Tuning an antibody against a Cupriavidus RNA-binding protein

A lysine on a helix of our target, an RNA-binding protein from Cupriavidus, offers a binder both a hydrocarbon stem to lean on and a positive tip to pair with. Our binder is an antibody Fv, made of a heavy and a light variable domain. Every structure and every change in binding described here is a model's prediction, not a measurement.

The target sequence is: MSRLMLTNVDPDATDDDIHAFLRKYGLPDSNILEHLEGDGSRPSVVLTYDDVDAETLHKFAERIHHMFWRGRELVADVMHDRFA

The starting antibody is: VH: EVQLQQSGPELVQPGASVKISCKTSGYTFTDYLVHWVKQSHGKSLEWIGGIDPDSGKASYKQSFKDKATLTVDKSSSTAYMELNSLTSEDSAVYYCATGGLAYWGQGTLVTVSA VL: DILLTQSPAILSVSPGERVSFSCRASQSVSSLLHWFQQRINGSPRLLIEYATKLASGIPSRFSGSGSGTDFTLTINSVESEDIADYYCQQQFSEPYTFGSGTKLEIK

Backbone model:
């Protein structure tokens, strides 16, 4: 399983809005979508994929990183699993 | 039901331009990129480019940057491709596709007369 | 540009046989490799996405395997309706590219 973090997401975007945006650029719907509050100024979303490997997810992150979506510049990162 | 209905066949002279339409229905038009693909007779498929219907931004294969122009009309859920300065090498079937390439138009035959 | 090489160009098999189509990429495309069927006078039809995921509405006799550079499409028991051209396609890096295709013929 691999995880994608999106930062600076429009706080009004629904889970369906987020999945629709990612589908547009070729990423399937995540198995899990979690919202991270932080300090509330730049909300984060973590998407967990059971069937997408990290190399593929890195390619998607590159594709969408710095895109303007719903008035905000997205930051996209693949979350690093803990090293063994 | 998702449908992509393309405009009819074109028979044109060298040097002319054509504009192919791709009218979509059965899904939210701005949810997916619209891609355009060329297939010359007896040959494989060649990606021309894609357009984001929400922003209107397009990307192109380098060899098509001076040949093709992609546009959209959100009000009619229609994508367009204009091909300019046509030569016999442009004779092909042209497809539009969306939904991550799950849905394809029926194709538009363009024939550039000798 | 990423070159996709499909082999063989033509497969000729009897109904009910298992058949495999090969696609080899000139550089890694990770799992961003998709398979399409095109019947005569038809539009391309998505069969397999992300190397292994069966597309909606596609019969279970179709399957895909591989990652990186070497990919295989398999039909485990060929039917007469499977007469078509088969293409692989990568969406790892623009420009997106298709393989040259393999024609499936039924004896």
């Amino acid at each position: 399983m691999s995880r994608l973090m999106l930062t600076n997401v429009d706080p009004d975007a629904t889970d369906d809005d987020i999945h629709a945006f990612l589908r547009k650029y070729g990423l399937p719907d995540s198995n899990i979508l979690e919202h991270l509050e932080g300090d509330g100024s730049r909300p984060s979303v973590v998407l967990t994929y059971d069937d997408v490997d990290a190399e593929t997810l890195h390619k998607f992150a590159e594709r969408i990183h710095h895109m303007f979506w719903r008035g905000r510049e997205l930051v996209a990162d693949v979350m690093h699993d803990r090293f063994a | 039901e998702v449908q992509l209905q393309q405009s009819g066949p074109e028979l044109v002279q060298p040097g002319a331009s054509v504009k192919i339409s791709c009218k979509t229905s059965g899904y939210t038009f701005t949810d997916y990129l619209v891609h355009w693909v060329k297939q010359s007779h007896g040959k494989s498929l060649e990606w021309i480019g894609g357009i984001d219907p929400d922003s209107g931004k397009a990307s192109y294969k380098q060899s098509f940057k001076d040949k093709a122009t992609l546009t959209v009309d959100k009000s009619s859920s229609t994508a367009y491709m204009e091909l300019n300065s046509l030569t016999s090498e442009d004779s092909a079937v042209y497809y539009c596709a969306t939904g991550g390439l799950a849905y394809w138009g029926q194709g538009t035959l363009v024939t550039v007369s000798a | 540009d990423i070159l996709l090489t499909q082999s063989p160009a033509i497969l000729s098999v009897s109904p009910g046989e298992r058949v495999s189509f090969s696609c080899r990429a000139s550089q890694s495309v990770s799992s961003l490799l998709h398979w399409f069927q095109q019947r005569i006078n038809g539009s391309p039809r998505l069969l397999i996405e992300y190397a292994t995921k069966l597309a909606s509405g596609i019969p279970s006799r179709f399957s895909g395997s591989g990652s990186g550079t070497d990919f295989t499409l398999t039909i485990n028991s060929v039917e007469s309706e499977d007469i078509a051209d088969y293409y692989c396609q990568q969406q790892f890096s623009e420009p997106y590219t298709f393989g040259s295709g393999t024609k499936l013929e039924i004896k």

Numbering runs sequentially along each chain and follows no antibody scheme. The lysine is target Lys24, which begins in a salt bridge with heavy Asp52, rests against heavy Leu33 and hydrogen bonds to the backbone of heavy Thr30. The light chain covers a helical face carrying target Glu55, Thr56, Lys59, Phe60 and Arg63, along with a loop at target Gly26 and Pro28. Each design is made from, and compared with, the best one so far, called the parent.

Does heavy D52N with light S30D/S93R/Y96L improve complementarity with the target? No, predicted binding is far worse, and the model cannot place the antibody reliably. Asparagine lacks the charge that heavy Asp52 uses to pair with target Lys24, and the new light Asp30 puts an acid where serine touches target Glu55. Either could hurt, but four simultaneous mutations leave the cause open.

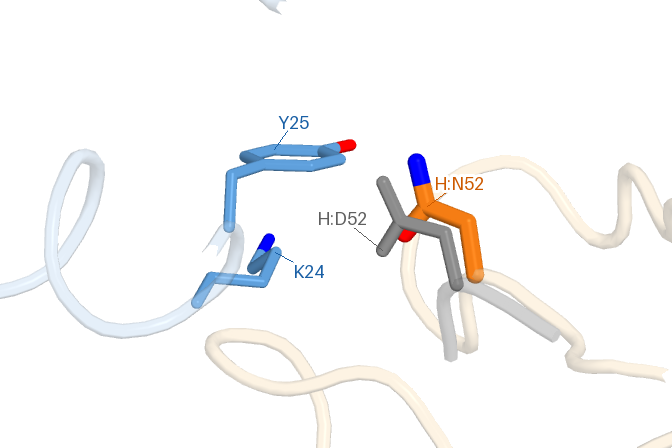
Heavy D52N, overlaid on the parent's pose, with the old side chain in gray, the new one in orange, and target Lys24 and Tyr25 in blue. Here and below, any dashes link polar atoms that lie close in one sampled model; the description keeps to bonds found in a majority of the models.

Is light Y96Q beneficial, detrimental or neutral? Strongly detrimental in the prediction, with no dependable binding geometry. Light Tyr96 only grazes target Arg63, so its contacts do not explain so large a loss. The ring may instead support its own loop or the junction of the heavy and light domains.

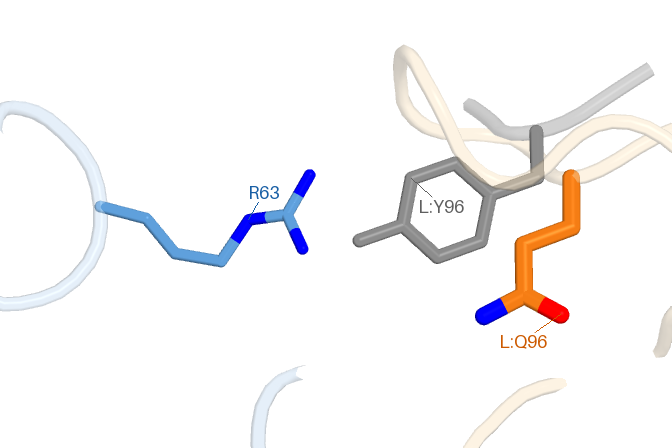
Light Y96Q, shown with target Arg63.

Does heavy L33D/D54W with light S30R/Q91D affect binding? It seems to: modelled binding weakens sharply, and no convincing complex forms. In the parent, heavy Leu33 lies against target Lys24 and Tyr25, light Ser30 hydrogen bonds to target Thr56, and the backbone of light Gln91 bonds to target Arg63. All three binder positions become charged, which may be costly where the interface excludes water.

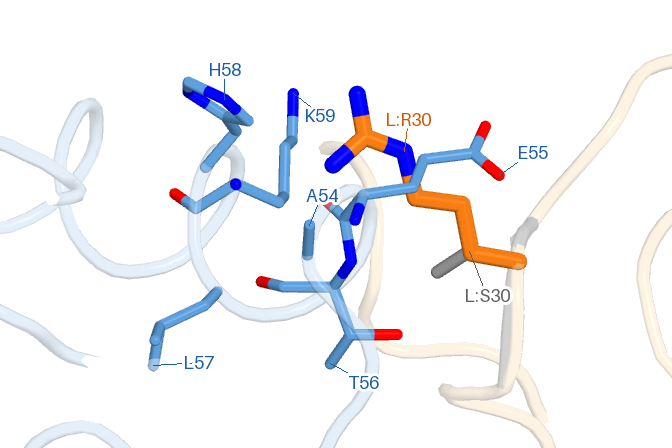
Light S30R, overlaid on the parent's pose, near target Glu55, Thr56 and Lys59.

Does heavy D31Y/L33F with light S93P give a better fit? No, computed binding is much worse, and the antibody's placement becomes uncertain. Heavy Asp31 and light Ser93 only skim the target, while heavy Leu33 presses on it. Proline could distort the light chain loop, or losing an acid near target Lys24 could matter, but this design cannot separate the effects.

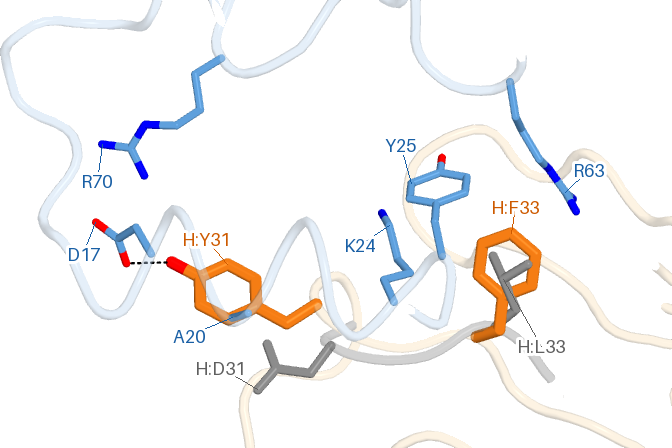
Heavy D31Y/L33F, with target residues including Asp17, Ala20, Lys24 and Tyr25.

Does light Y96D help, hurt or make no difference? It hurts predicted binding, and leaves no trustworthy arrangement to inspect. An acid near target Arg63 looks attractive on paper, yet aspartate, like glutamine, fails to stand in for tyrosine. That suggests this position depends on something the large aromatic side chain supplies.

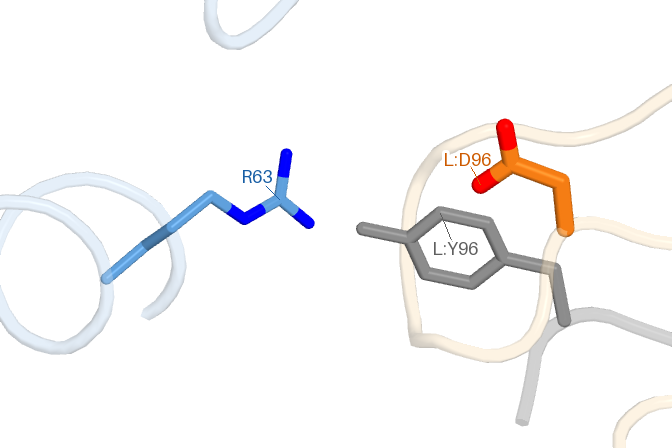
Light Y96D, shown with target Arg63.

Does heavy D52G with light S31T/Y50I change how the antibody binds? Apparently so: predicted binding weakens, and the antibody docks differently. Heavy Gly52 loses the links to target Lys24 and Tyr25 and merely brushes target Phe68. Light Thr31 has no steady partner where serine bonded to target Thr56, and light Ile50 lies on target Val75 instead of Pro28. Losing those polar anchors together plausibly lets the antibody shift.

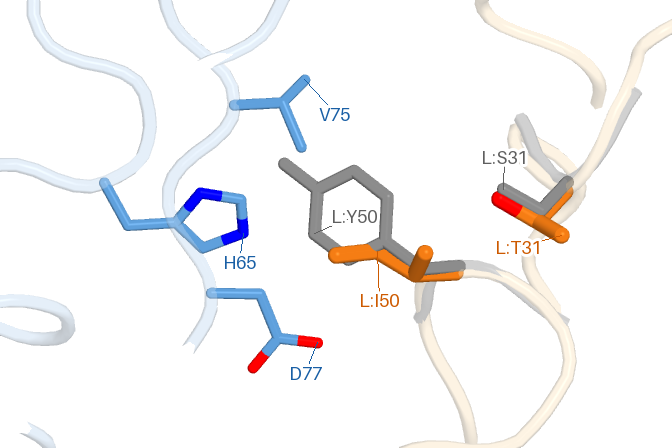
Light S31T/Y50I, with the parent superimposed, near target His65, Val75 and Asp77.

Does heavy D31W improve the interface? No, modelled binding worsens. Aspartate grazes target Ala20 and Lys24, and the much larger tryptophan adds only a glancing touch on target Asp17. Light Ser30 gains some packing on target Thr56, but it is not enough. A likely reading is that the ring finds no pocket to compensate for the negative charge lost near the lysine.

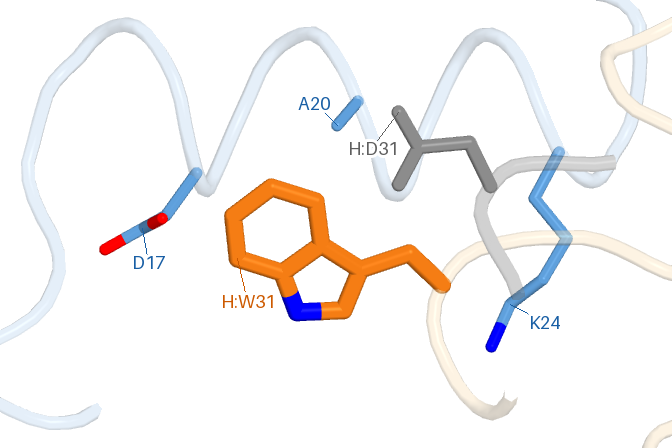
Heavy D31W beside target Asp17, Ala20 and Lys24.

Would you call heavy Y32S with light S28F/Y50L beneficial, detrimental or neutral? Beneficial, by the prediction, and this design becomes the parent. Light Phe28 rests on target Glu55, which serine hardly reached. Light Leu50 gives up tyrosine's hydrogen bond to the backbone of target Gly26, but keeps target Pro28 and adds Phe60, a nonpolar pair well suited to leucine. Heavy Ser32 stays marginal, while light Ser31 gains a hydrogen bond to target Asp53. Better light chain packing probably contributes, though the credit belongs to the set.

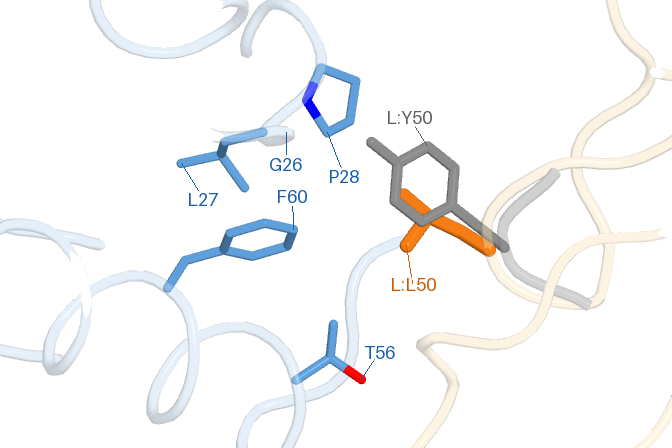
Light Y50L among target Gly26, Leu27, Pro28, Thr56 and Phe60.

Does heavy L33F alone affect binding? It seems to: predicted binding improves, and the mutation is carried forward. In the parent, the leucine packs only against target Lys24, whereas phenylalanine reaches Tyr25 as well. The broader ring apparently outweighs the loss of heavy Asp52's hydrogen bond to that tyrosine. The earlier setback involving heavy L33F therefore probably comes from its companion mutations or its different parent.

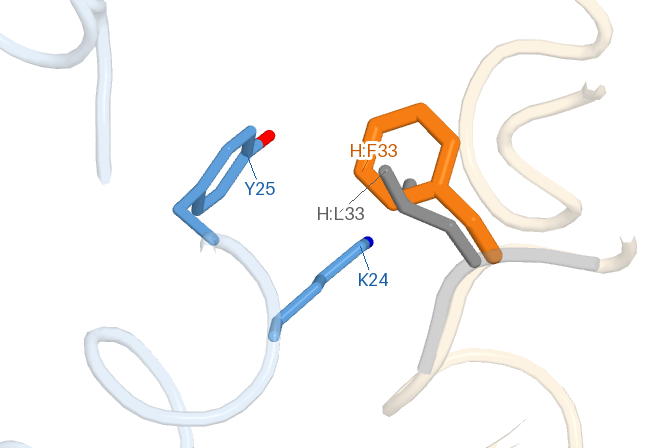
Heavy L33F beside target Lys24 and Tyr25.

Does heavy D54N improve complementarity? No, computed binding worsens. Both side chains only brush target Lys24, so the contacts show no reason for the difference. Since asparagine keeps nearly the same shape while dropping the charge, the natural inference is that heavy Asp54 attracts the lysine from a distance.

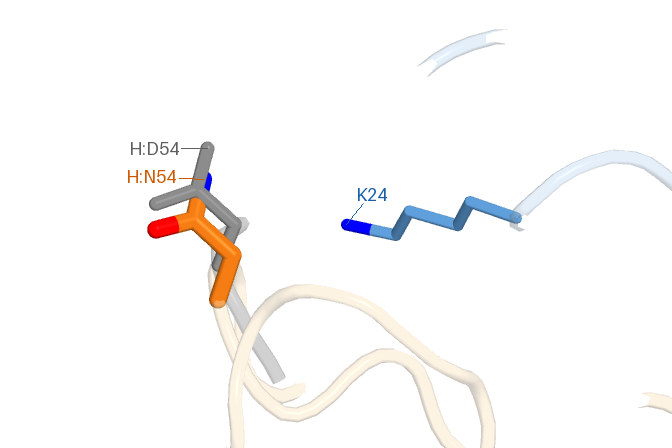
Heavy D54N beside target Lys24.

Is heavy D52N with light S30F/Y96L a gain, a loss or neither? A large predicted loss, with no reliable docking. The mutations remove heavy Asp52's charge opposite target Lys24, light Ser30's hydroxyl beside target Thr56, and the ring of light Tyr96. Only the last position has been tested alone, so the harm cannot be pinned on the missing salt bridge.

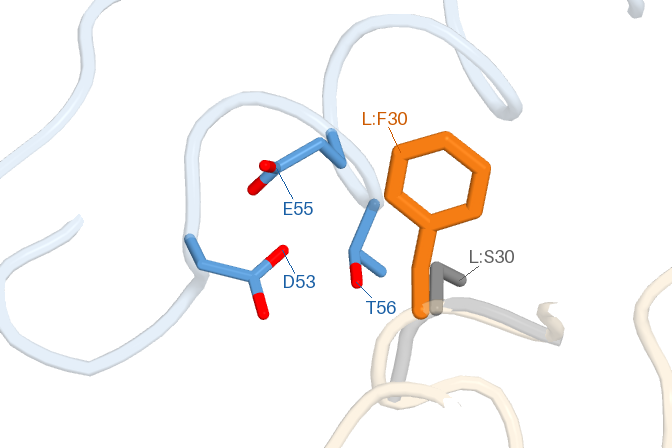
Light S30F, overlaid on the parent's pose, near target Asp53, Glu55 and Thr56.

Does heavy D31N with light S31P/L50I/F92W make a difference? It appears to: expected binding falls steeply, and the model settles on no clear complex. In the parent, light Ser31 hydrogen bonds to target Asp53 and, through its backbone, to target Thr56. Proline has neither a hydroxyl nor a backbone amide hydrogen, making it one suspect. The other mutations alter side chains facing target Lys24, Pro28 and Lys59 and may share the blame.

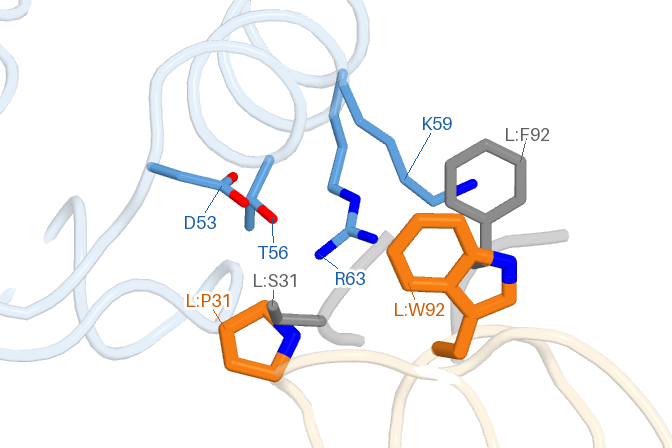
Light S31P/F92W with target Asp53, Thr56, Lys59 and Arg63.

Does heavy S32Y with light L50Y/F92Y match the target better? No, predicted binding is far worse. Light Tyr50 regains the bond to the backbone of target Gly26 but gives up target Phe60, while light Tyr92 keeps its hold on target Lys59. Elsewhere, light Ser30, Leu32 and Lys53 lose packing on target Glu55, Lys59 and Pro28, respectively. The recovered hydrogen bond seems a poor trade for those scattered losses.

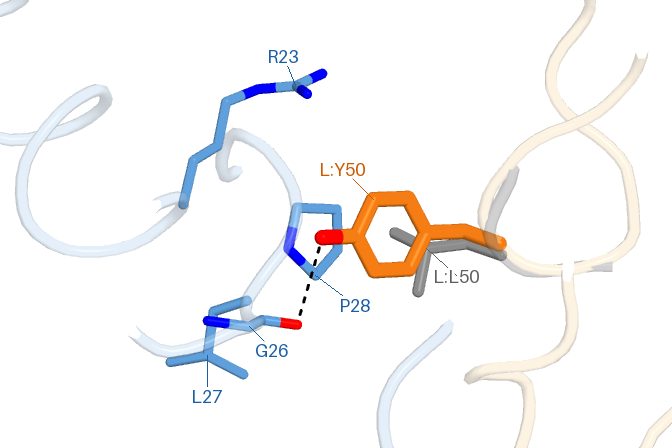
Light L50Y, with the parent superimposed, near target Arg23, Gly26, Leu27 and Pro28.

Is heavy S32Y with light F28S/L50Y/Q91L beneficial, detrimental or neutral? Markedly detrimental in the model. Light Ser28 lets go of target Glu55, light Tyr50 again favors the target loop over Phe60, and light Leu91 loses the backbone bond to target Arg63, although light Phe92 picks one up. Three of these mutations undo an earlier improvement, which fits the idea that the set remains useful, but light Q91L clouds the comparison.

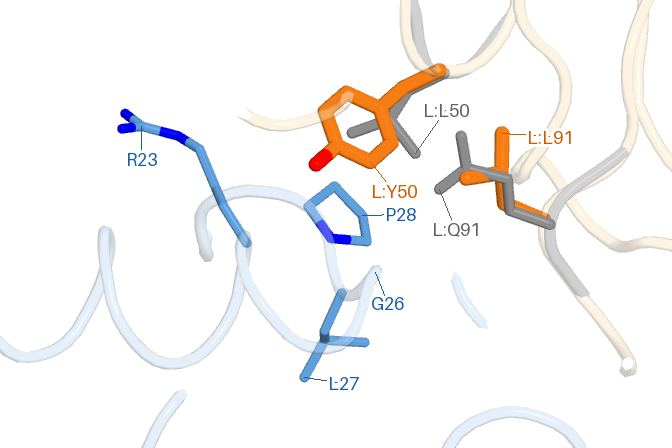
Light L50Y/Q91L, with the parent superimposed, shown with target Arg23, Gly26, Leu27 and Pro28.

Does heavy S32G/F33W/D54G affect binding? It seems to: computed binding weakens greatly, and the antibody has no well-defined position. Heavy Phe33 already covers target Lys24 and Tyr25, and tryptophan may be too large there. The glycines could also loosen the loops, and one removes heavy Asp54, whose charge appears useful.

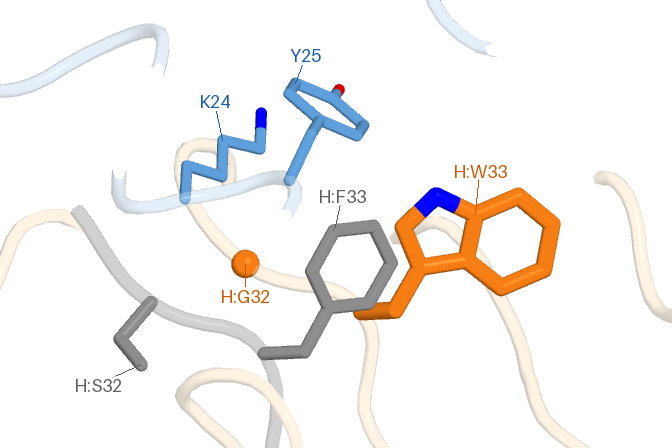
Heavy S32G/F33W with target Lys24 and Tyr25.

Does heavy F33L/D52L with light F92Y improve the fit? No, modelled binding is far worse, with no credible structure for the complex. The heavy mutations take away both the ring against target Lys24 and Tyr25 and the salt bridge to the lysine, which could account for the decline. An effect of the added hydroxyl on light Tyr92, near target Lys59, cannot be excluded.

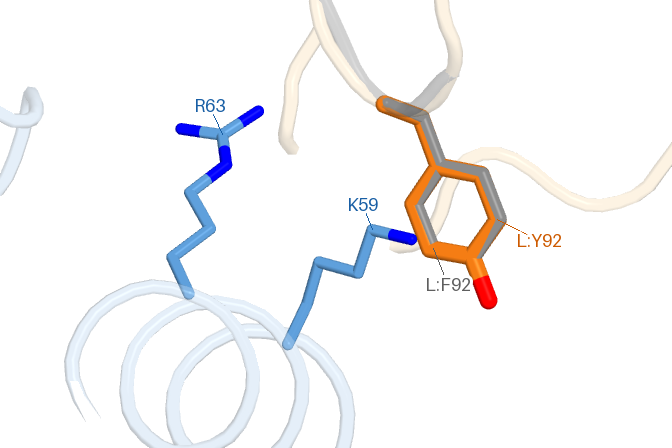
Light F92Y, overlaid on the parent's pose, near target Lys59 and Arg63.

Does heavy S32D with light F28H/S30T/L32I help, hurt or change nothing? It helps predicted binding, and all four mutations pass into the new parent. Light His28 keeps the packing on target Glu55 and adds a hydrogen bond that a phenyl ring cannot make. Light Thr30 preserves serine's contacts, and light Ile32 reaches target Thr56 as well as Lys59 and Phe60. Heavy Asp32 only grazes target Lys24, though its charge may help. Meanwhile, light Glu49 forms a salt bridge with target Arg23, and light Phe92's backbone bond moves from target Lys59 to Arg63. No single change can claim the gain.

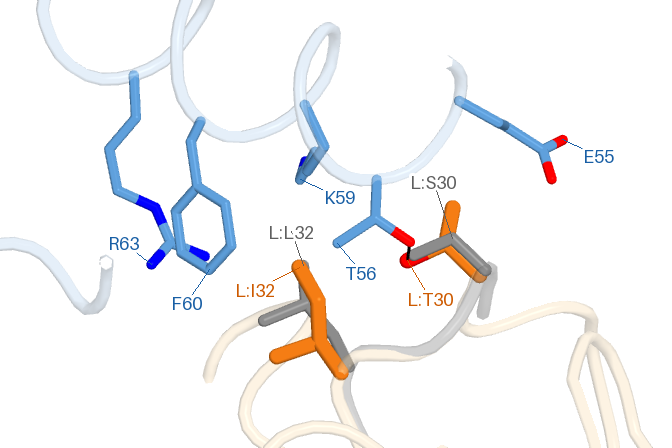
Light S30T/L32I with target Glu55, Thr56, Lys59, Phe60 and Arg63.

Does heavy T30I with light S31G/T52I/F92E alter binding? It seems to: predicted binding weakens. Light Glu92 gains a salt bridge with target Lys59 but loses the backbone bond to target Arg63. Light Gly31 drops the bond to target Asp53 and the packing on Thr56, and light His28, Thr30 and Ile32 each lose some contact too. The new isoleucines leave their own contacts unchanged. The added charge pair apparently cannot offset a loosened first light chain loop.

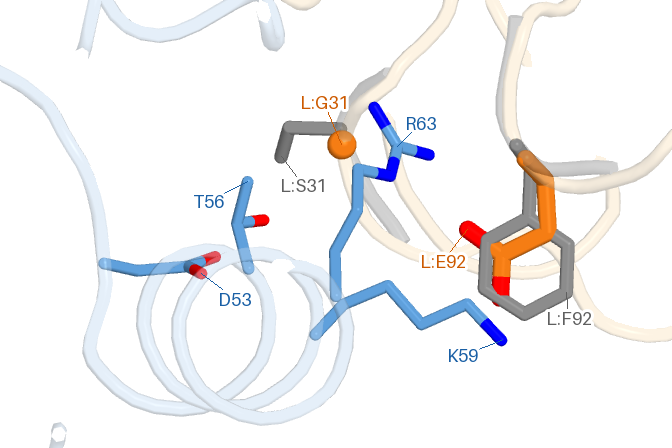
Light S31G/F92E with target Asp53, Thr56, Lys59 and Arg63.

The best design overall carries heavy Y32D/L33F and light S28H/S30T/L32I/Y50L relative to the start. It is predicted to bind far better than the starting antibody, with a confidently modelled interface.

Its sequence is: VH: EVQLQQSGPELVQPGASVKISCKTSGYTFTDDFVHWVKQSHGKSLEWIGGIDPDSGKASYKQSFKDKATLTVDKSSSTAYMELNSLTSEDSAVYYCATGGLAYWGQGTLVTVSA VL: DILLTQSPAILSVSPGERVSFSCRASQHVTSILHWFQQRINGSPRLLIELATKLASGIPSRFSGSGSGTDFTLTINSVESEDIADYYCQQQFSEPYTFGSGTKLEIK

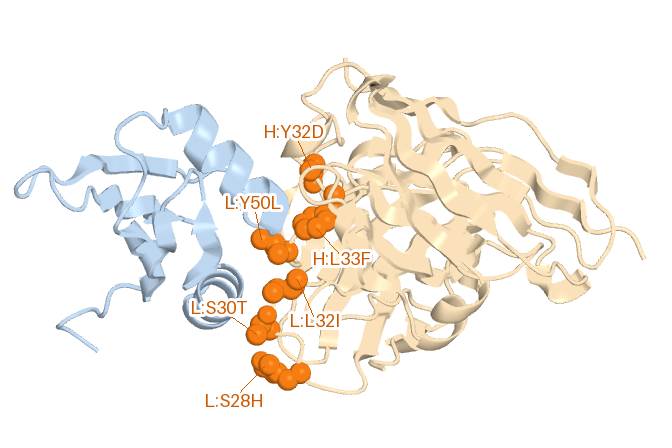
The whole final complex, with the target in pale blue, the antibody in pale orange, and side chains that differ from the start as orange spheres.

So what does this target want from a binder? Around target Lys24, the predictions favor a ring accompanied by acids: heavy Phe33 against the lysine and neighboring Tyr25, heavy Asp52 making the salt bridge, and heavy Asp31 and Asp54 nearby. Heavy Thr30 adds a bond through its backbone.

Along the target helix from Glu55 to Arg63, they favor a hydrogen-bonding ring at light 28, small hydroxyl side chains at light 30 and 31, and a branched hydrophobic one at light 32, with the backbones of light Gln91 and Phe92 holding the arginine. Light Leu50 spans target Pro28 and Phe60, while light Glu49 and Lys53 pair with target Arg23 and Asp51. These preferences rest on grouped mutations and modelled contacts, so each is less certain than the case for heavy Phe33.

The predictions argue against neutralizing the acids around target Lys24, restoring tyrosine at light 50, putting glycine or proline at light 31, and replacing light Tyr96. That tyrosine and heavy Asp54 hardly touch the target, yet the predictions favor keeping both.